# Sequence variants of a nanobody against an antibiotic biosynthesis monooxygenase

The target is an antibiotic biosynthesis monooxygenase from unclassified Herbaspirillum; the sequence shown may be one domain of it.

Target sequence: MSSSSASSTSAVVFRVDKFVVPAASLDAFITRLRYVHAILVDLPGSVQRHILSQIGGDGEFNVVTFLEWADIDAMTAAVTHVQKRFAEDGFDPKKMVADLGIRADQGFYQKA

Parent nanobody, numbered sequentially from its first residue: EVQLVESGGGLVQAGGSLRLSCVASGIITNKNFLAWYRQPPGNERDWVATIIGGHELYADSVKGRFTVSRDNAKNTLYLQMNSLEPEDTATYYCWDVQRNIWGQGTLVTVSS

The structures and binding outcomes described here are all computed by models; none has been measured.

## 1. I52T

The edit I52T, in CDR2, gives a variant that is far inferior by the score. In the parent sequence, I52 rests against F108, an aromatic residue on a strand of the target. With T52, the model no longer settles on a reliable placement of the nanobody, so no new contact can be read. A likely reason is that threonine is smaller and more polar than isoleucine, and offers F108 less hydrophobic surface. The parent sequence keeps I52.

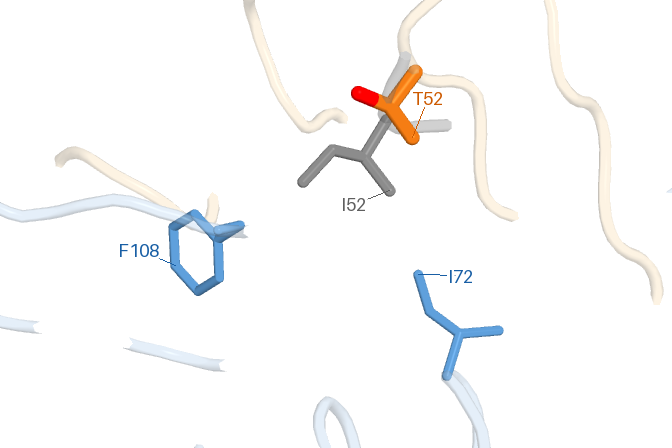
I52T in close-up, with the old side chain in gray, the new one in orange and target residues I72 and F108 in blue. Here and below, any dashes link polar atoms that lie close in one sampled model; only those that persist from model to model count as bonds in the text.

## 2. I52Y

The same CDR2 position now receives an aromatic residue, I52Y, and this variant too is far inferior by the score. The contact at stake is again the one between I52 and the target's F108. Tyrosine could in principle stack on an aromatic partner, yet the predicted complex loses its definition. Perhaps the larger, hydroxyl-bearing ring does not fit where isoleucine does. I52 stays in the parent sequence.

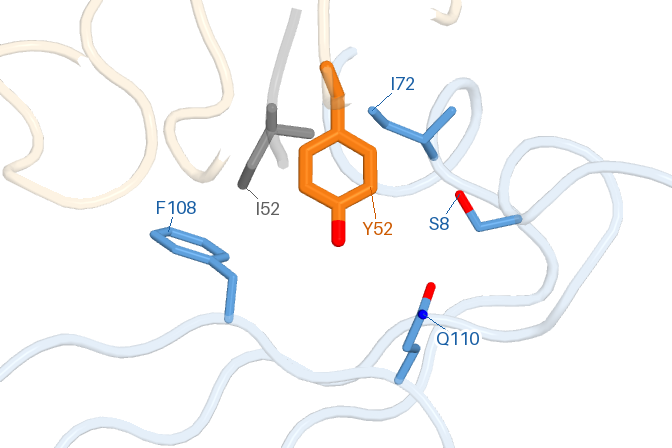
I52Y in close-up, with target residues S8, I72, F108 and Q110.

## 3. T50R

By the score, T50R is far inferior to the parent sequence. T50 is a CDR2 residue that makes only marginal contact with I72 and T76 on a target helix. The arginine variant yields no dependable pose. Arginine is much longer than threonine and carries a positive charge, and the probable difficulty is placing that bulk and charge beside I72, which is hydrophobic. The edit is dropped.

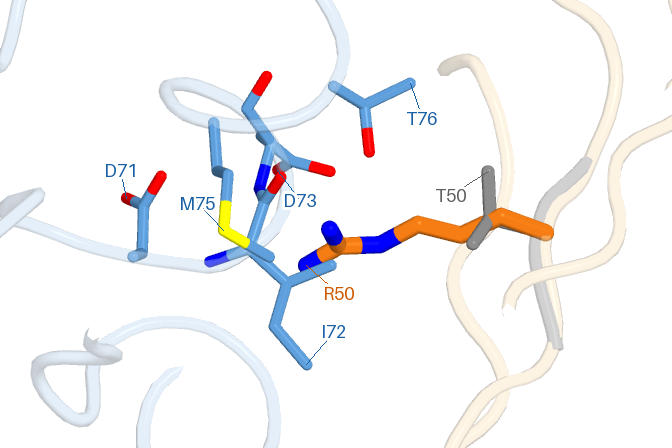
T50R in close-up, the variant laid onto the earlier design's pose, with target residues D71, I72, D73, M75 and T76.

## 4. R99D

R99D, a charge reversal in CDR3, is inferior by the score, though the drop is smaller than in the variants so far. R99 contributes through its backbone, which hydrogen-bonds to the target's K94. The variant has no well-defined predicted interface, so the fate of that bond is unknown. Charge alone does not explain the result, since an aspartate near a lysine might be expected to help. R99 is retained.

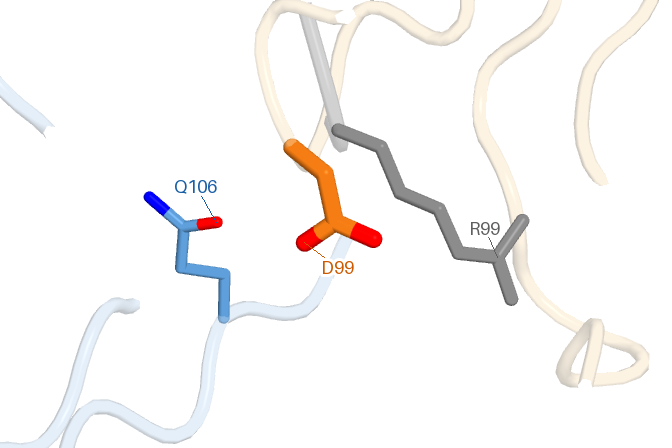
R99D in close-up, with target residue Q106.

## 5. V97T

V97T, also in CDR3, is inferior by the score. V97 sits against V79, a hydrophobic residue on a target helix. Once threonine replaces it, the model cannot place the binder with confidence. Threonine is close to valine in size but more polar, so the plausible loss is in hydrophobic contact with V79. The parent sequence goes on with V97.

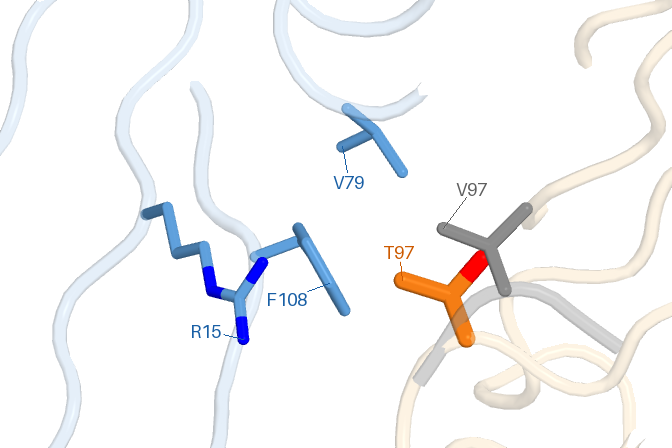
V97T in close-up, with target residues R15, V79 and F108.

## 6. F33Y

In CDR1, the edit F33Y produces a variant that is superior by the score, and it becomes the parent sequence. F33 lies against M75, T76 and F108 of the target; Y33 keeps F108 and meets V79 instead of M75 and T76. Elsewhere, H55 gains a contact with the target's S8 and W102 one with its Q83, while the backbone hydrogen bond from R99 to K94 disappears. E44 also comes near the target's E88, a pairing of like charges that should not help. The benefit may come from keeping the aromatic ring while adding a hydroxyl suited to a partly polar surface, but the shifts elsewhere leave this uncertain.

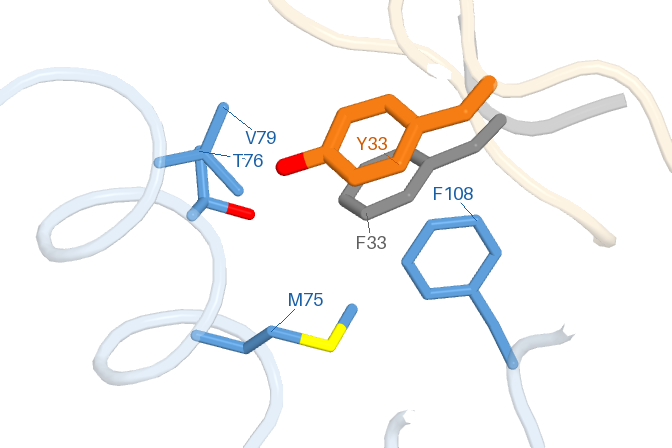
F33Y in close-up, with target residues M75, T76, V79 and F108.

## 7. Y33R

Y33R replaces the new CDR1 tyrosine with arginine and is far inferior by the score. Y33 touches V79 and F108, both hydrophobic. No trustworthy pose emerges for R33. The likely cost is twofold: the aromatic ring is gone, and a positive charge faces residues that cannot pair with it. Y33 remains.

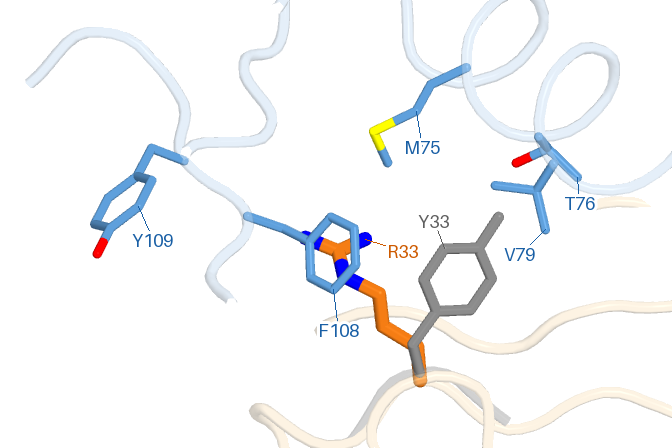
Y33R in close-up, the variant laid onto the earlier design's pose, with target residues M75, T76, V79, F108 and Y109.

## 8. N100Q

The CDR3 edit N100Q is superior by the score and enters the parent sequence. N100 only grazes D92, P93 and K94 of the target, whereas Q100 lies firmly against P93 and K94. Glutamine has the same amide group as asparagine on a longer chain, so added reach is the natural inference. The gain comes despite lost CDR2 contacts: T50 with T76, H55 with S8, and L57 with D73.

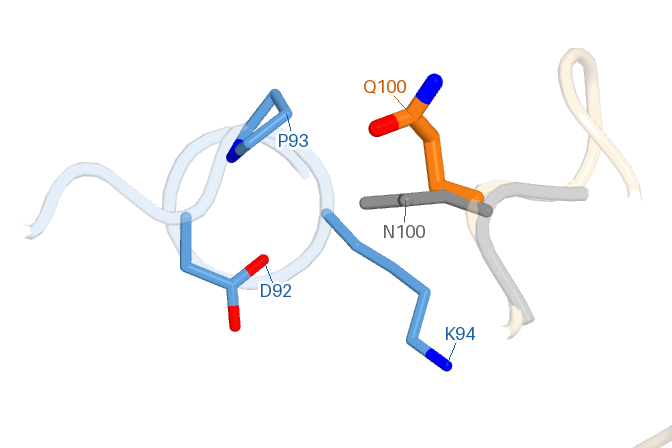
N100Q in close-up, with target residues D92, P93 and K94.

## 9. L57Y

L57Y, in CDR2, is far inferior by the score. In the parent sequence L57 covers I72 and T76 on the target helix. The tyrosine variant has no pose that the model supports with confidence. As an inference, a bulkier, more polar side chain is poorly accommodated where leucine lies against I72. L57 is kept.

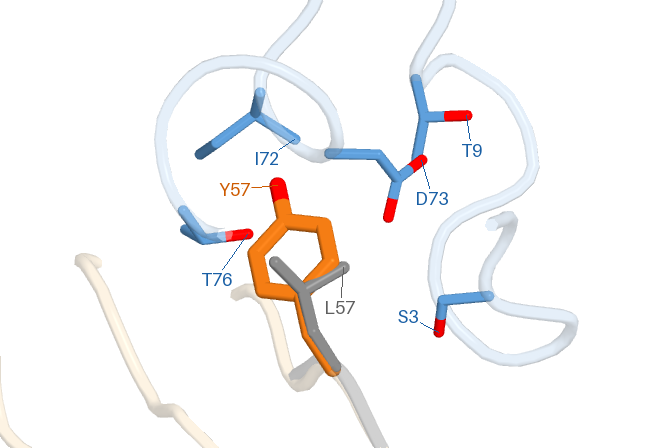
L57Y in close-up, the variant laid onto the earlier design's pose, with target residues S3, T9, I72, D73 and T76.

## 10. Y33V

Returning to CDR1, Y33V is far inferior by the score. Y33 now contacts T76, V79 and F108. Valine is hydrophobic, as V79 and F108 are, but the predicted interface is still lost. Since valine is much smaller and has no ring, hydrophobicity without aromatic bulk seems not to be enough here. The parent sequence retains Y33.

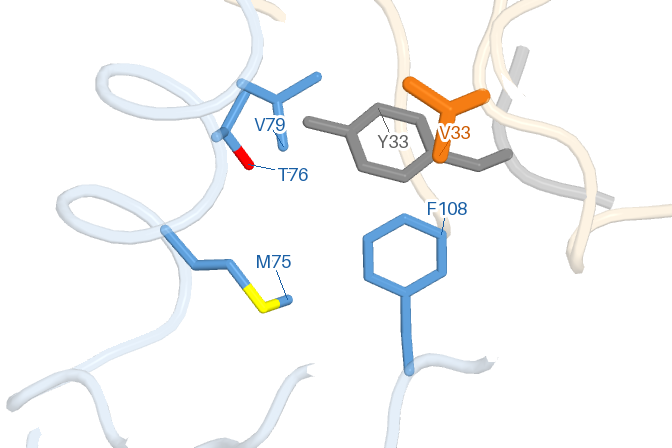
Y33V in close-up, with target residues M75, T76, V79 and F108.

## 11. I52K

I52K puts a positive charge into CDR2 and is far inferior by the score. I52 now touches both I72 and F108 of the target. With K52 the modelled complex becomes unreliable. Lysine's charge probably finds no partner beside these two hydrophobic residues. I52 again stays.

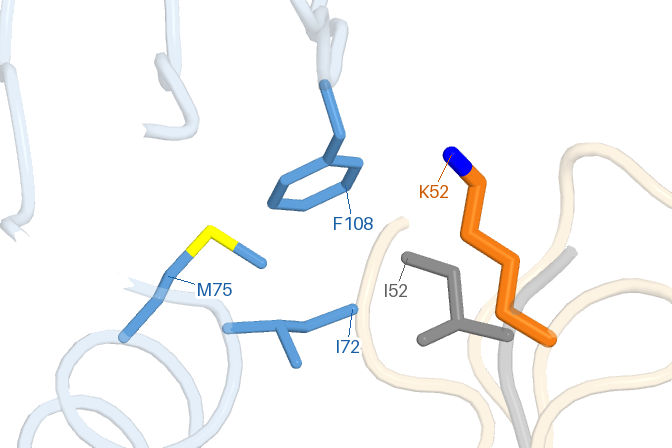
I52K in close-up, the variant laid onto the earlier design's pose, with target residues I72, M75 and F108.

## 12. Q100W

Q100W, at the CDR3 position already changed from asparagine, is superior by the score and is carried forward. Q100 lies on P93 and K94; W100 keeps P93, gives up K94 and reaches Q83 and F86. The large aromatic surface of tryptophan plausibly suits F86 and P93. Around it, W47 gains contact with T76, and the backbone of Q98 hydrogen-bonds to Q106. Y33 exchanges its packing against T76 for a hydrogen bond to the same residue, and L57 loses T76.

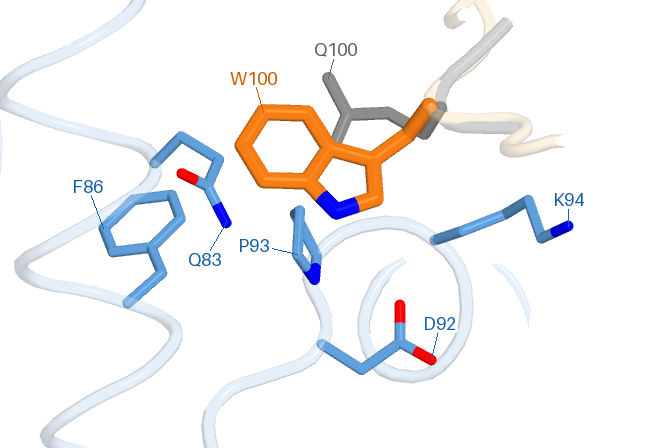
Q100W in close-up, with target residues Q83, F86, D92, P93 and K94.

## 13. V97F

V97F is superior by the score and becomes the parent sequence. Where V97 meets only V79, F97 spans R15, V79 and F108 on the target. The larger aromatic side chain probably succeeds by covering more of this mostly hydrophobic patch. Framework residue Y37 also gains packing and a hydrogen bond with Q83. In exchange, the hydrogen bonds from Y33 to T76 and from the Q98 backbone to Q106 are lost, as is the contact of I52 with I72.

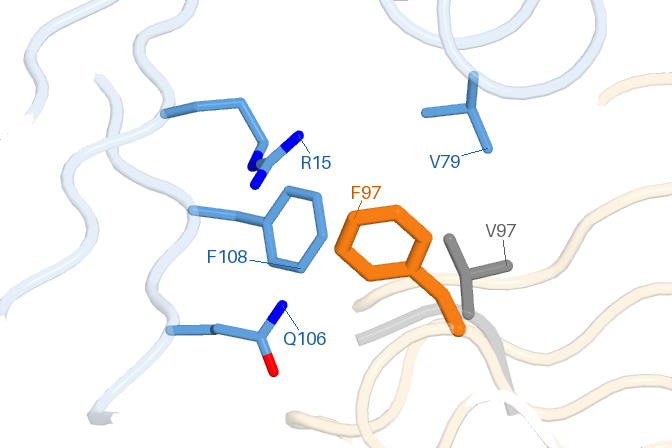
V97F in close-up, with target residues R15, V79, Q106 and F108.

## 14. F97E

The edit F97E leaves the variant on a par with the parent sequence by the score, and it is not adopted. F97 covers R15, V79 and F108. E97 still touches R15 and V79, forms a salt bridge with R15 and a backbone hydrogen bond to Q106, but loses F108. W95 also gives up V79 and Q83, and W100 gives up Q83. The new charge pairing with R15 may roughly offset the lost hydrophobic contact.

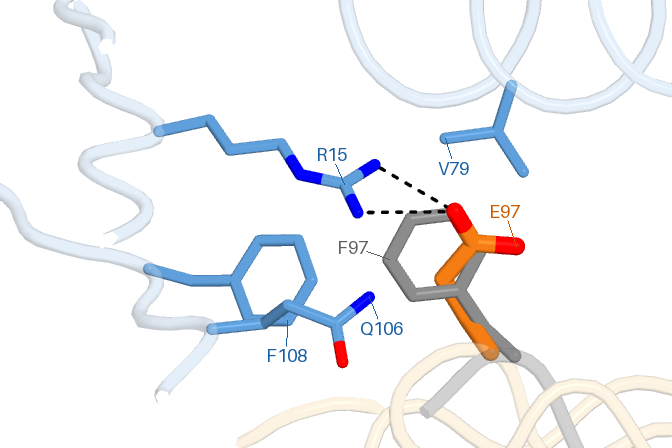
F97E in close-up, with target residues R15, V79, Q106 and F108.

## 15. R99E

R99E, in CDR3, is inferior by the score. R99 hardly meets the target's K94, while E99 forms a salt bridge with it. The contacts therefore look better and the outcome is worse, and nothing in them explains why. R99 stays.

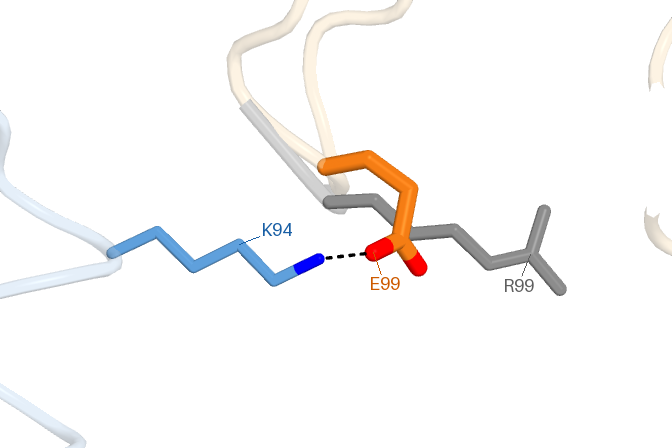
R99E in close-up, with target residue K94.

## 16. F97Y

F97Y is level with the parent sequence by the score, so F97 is retained. Y97 preserves every contact of F97, with R15, V79 and F108, and adds a hydrogen bond to R15. That bond brings no visible predicted gain, perhaps because the shared aromatic ring already does most of the work.

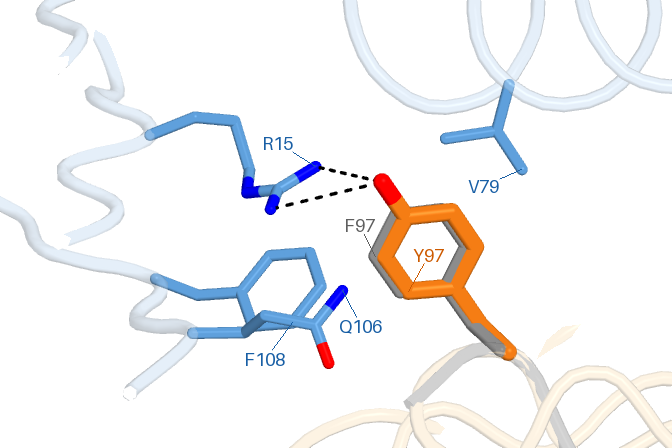
F97Y in close-up, with target residues R15, V79, Q106 and F108.

## 17. Y33Q

Y33Q, in CDR1, is far inferior by the score. Y33 lies against M75, V79 and F108; Q33 holds only F108, and W95 loses V79 as well. Here the contacts suggest a reason: glutamine is polar but has no ring with which to cover the hydrophobic residues. The parent sequence keeps Y33.

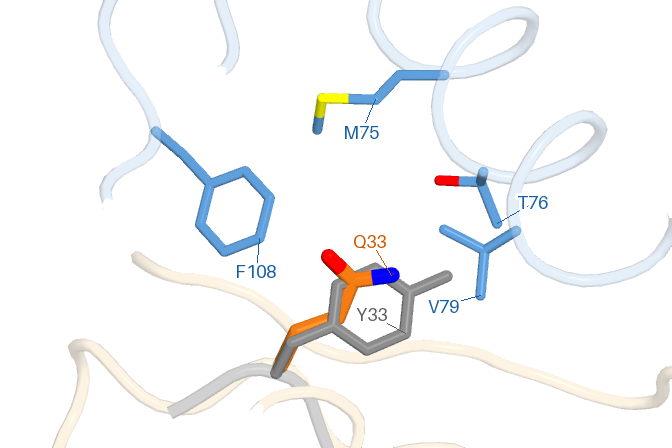
Y33Q in close-up, with target residues M75, T76, V79 and F108.

## The best sequence

The best design overall is the variant reached with V97F. Relative to the starting nanobody it carries F33Y+V97F+N100W, and it is far superior by the score.

Final nanobody sequence: EVQLVESGGGLVQAGGSLRLSCVASGIITNKNYLAWYRQPPGNERDWVATIIGGHELYADSVKGRFTVSRDNAKNTLYLQMNSLEPEDTATYYCWDFQRWIWGQGTLVTVSS

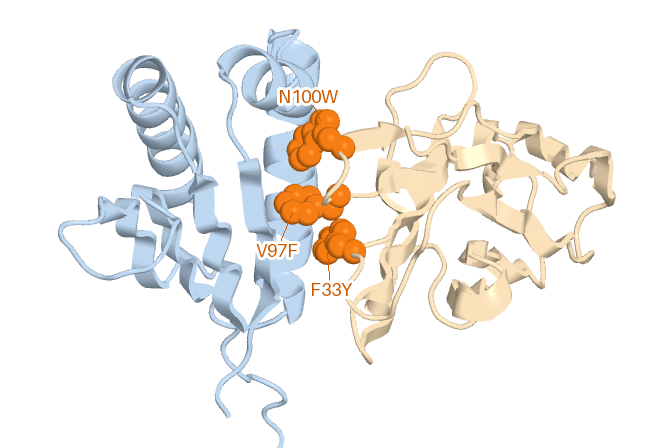
The whole final complex, with the target in pale blue, the binder in pale orange and the side chains that differ from the start as orange spheres.

## What this target wants from a binder

The predictions favor a binder that lays hydrophobic and aromatic side chains over the target's I72, M75, V79, F86, P93 and F108. Position 33 calls for an aromatic residue: tyrosine is preferred to phenylalanine, while arginine, valine and glutamine all fare far worse. Position 100 rewards reach and then aromatic bulk, with glutamine ahead of asparagine and tryptophan ahead of glutamine, over Q83, F86 and P93.

Position 97 is more permissive. Phenylalanine improves on valine, tyrosine matches phenylalanine, and glutamate does too, apparently by pairing with R15; threonine, tried only in the original valine context, is worse. In CDR2, I52 and L57 are best left as they are. Threonine, tyrosine and lysine all fail at 52, so neither polarity, a larger ring nor charge is favored there, and tyrosine is the one replacement tested at 57. Arginine at 50 is also to be avoided.

Position 99 carries a caution. Both acidic replacements are predicted to be worse, even though one forms a salt bridge with K94, so an added contact is no guarantee of a better design.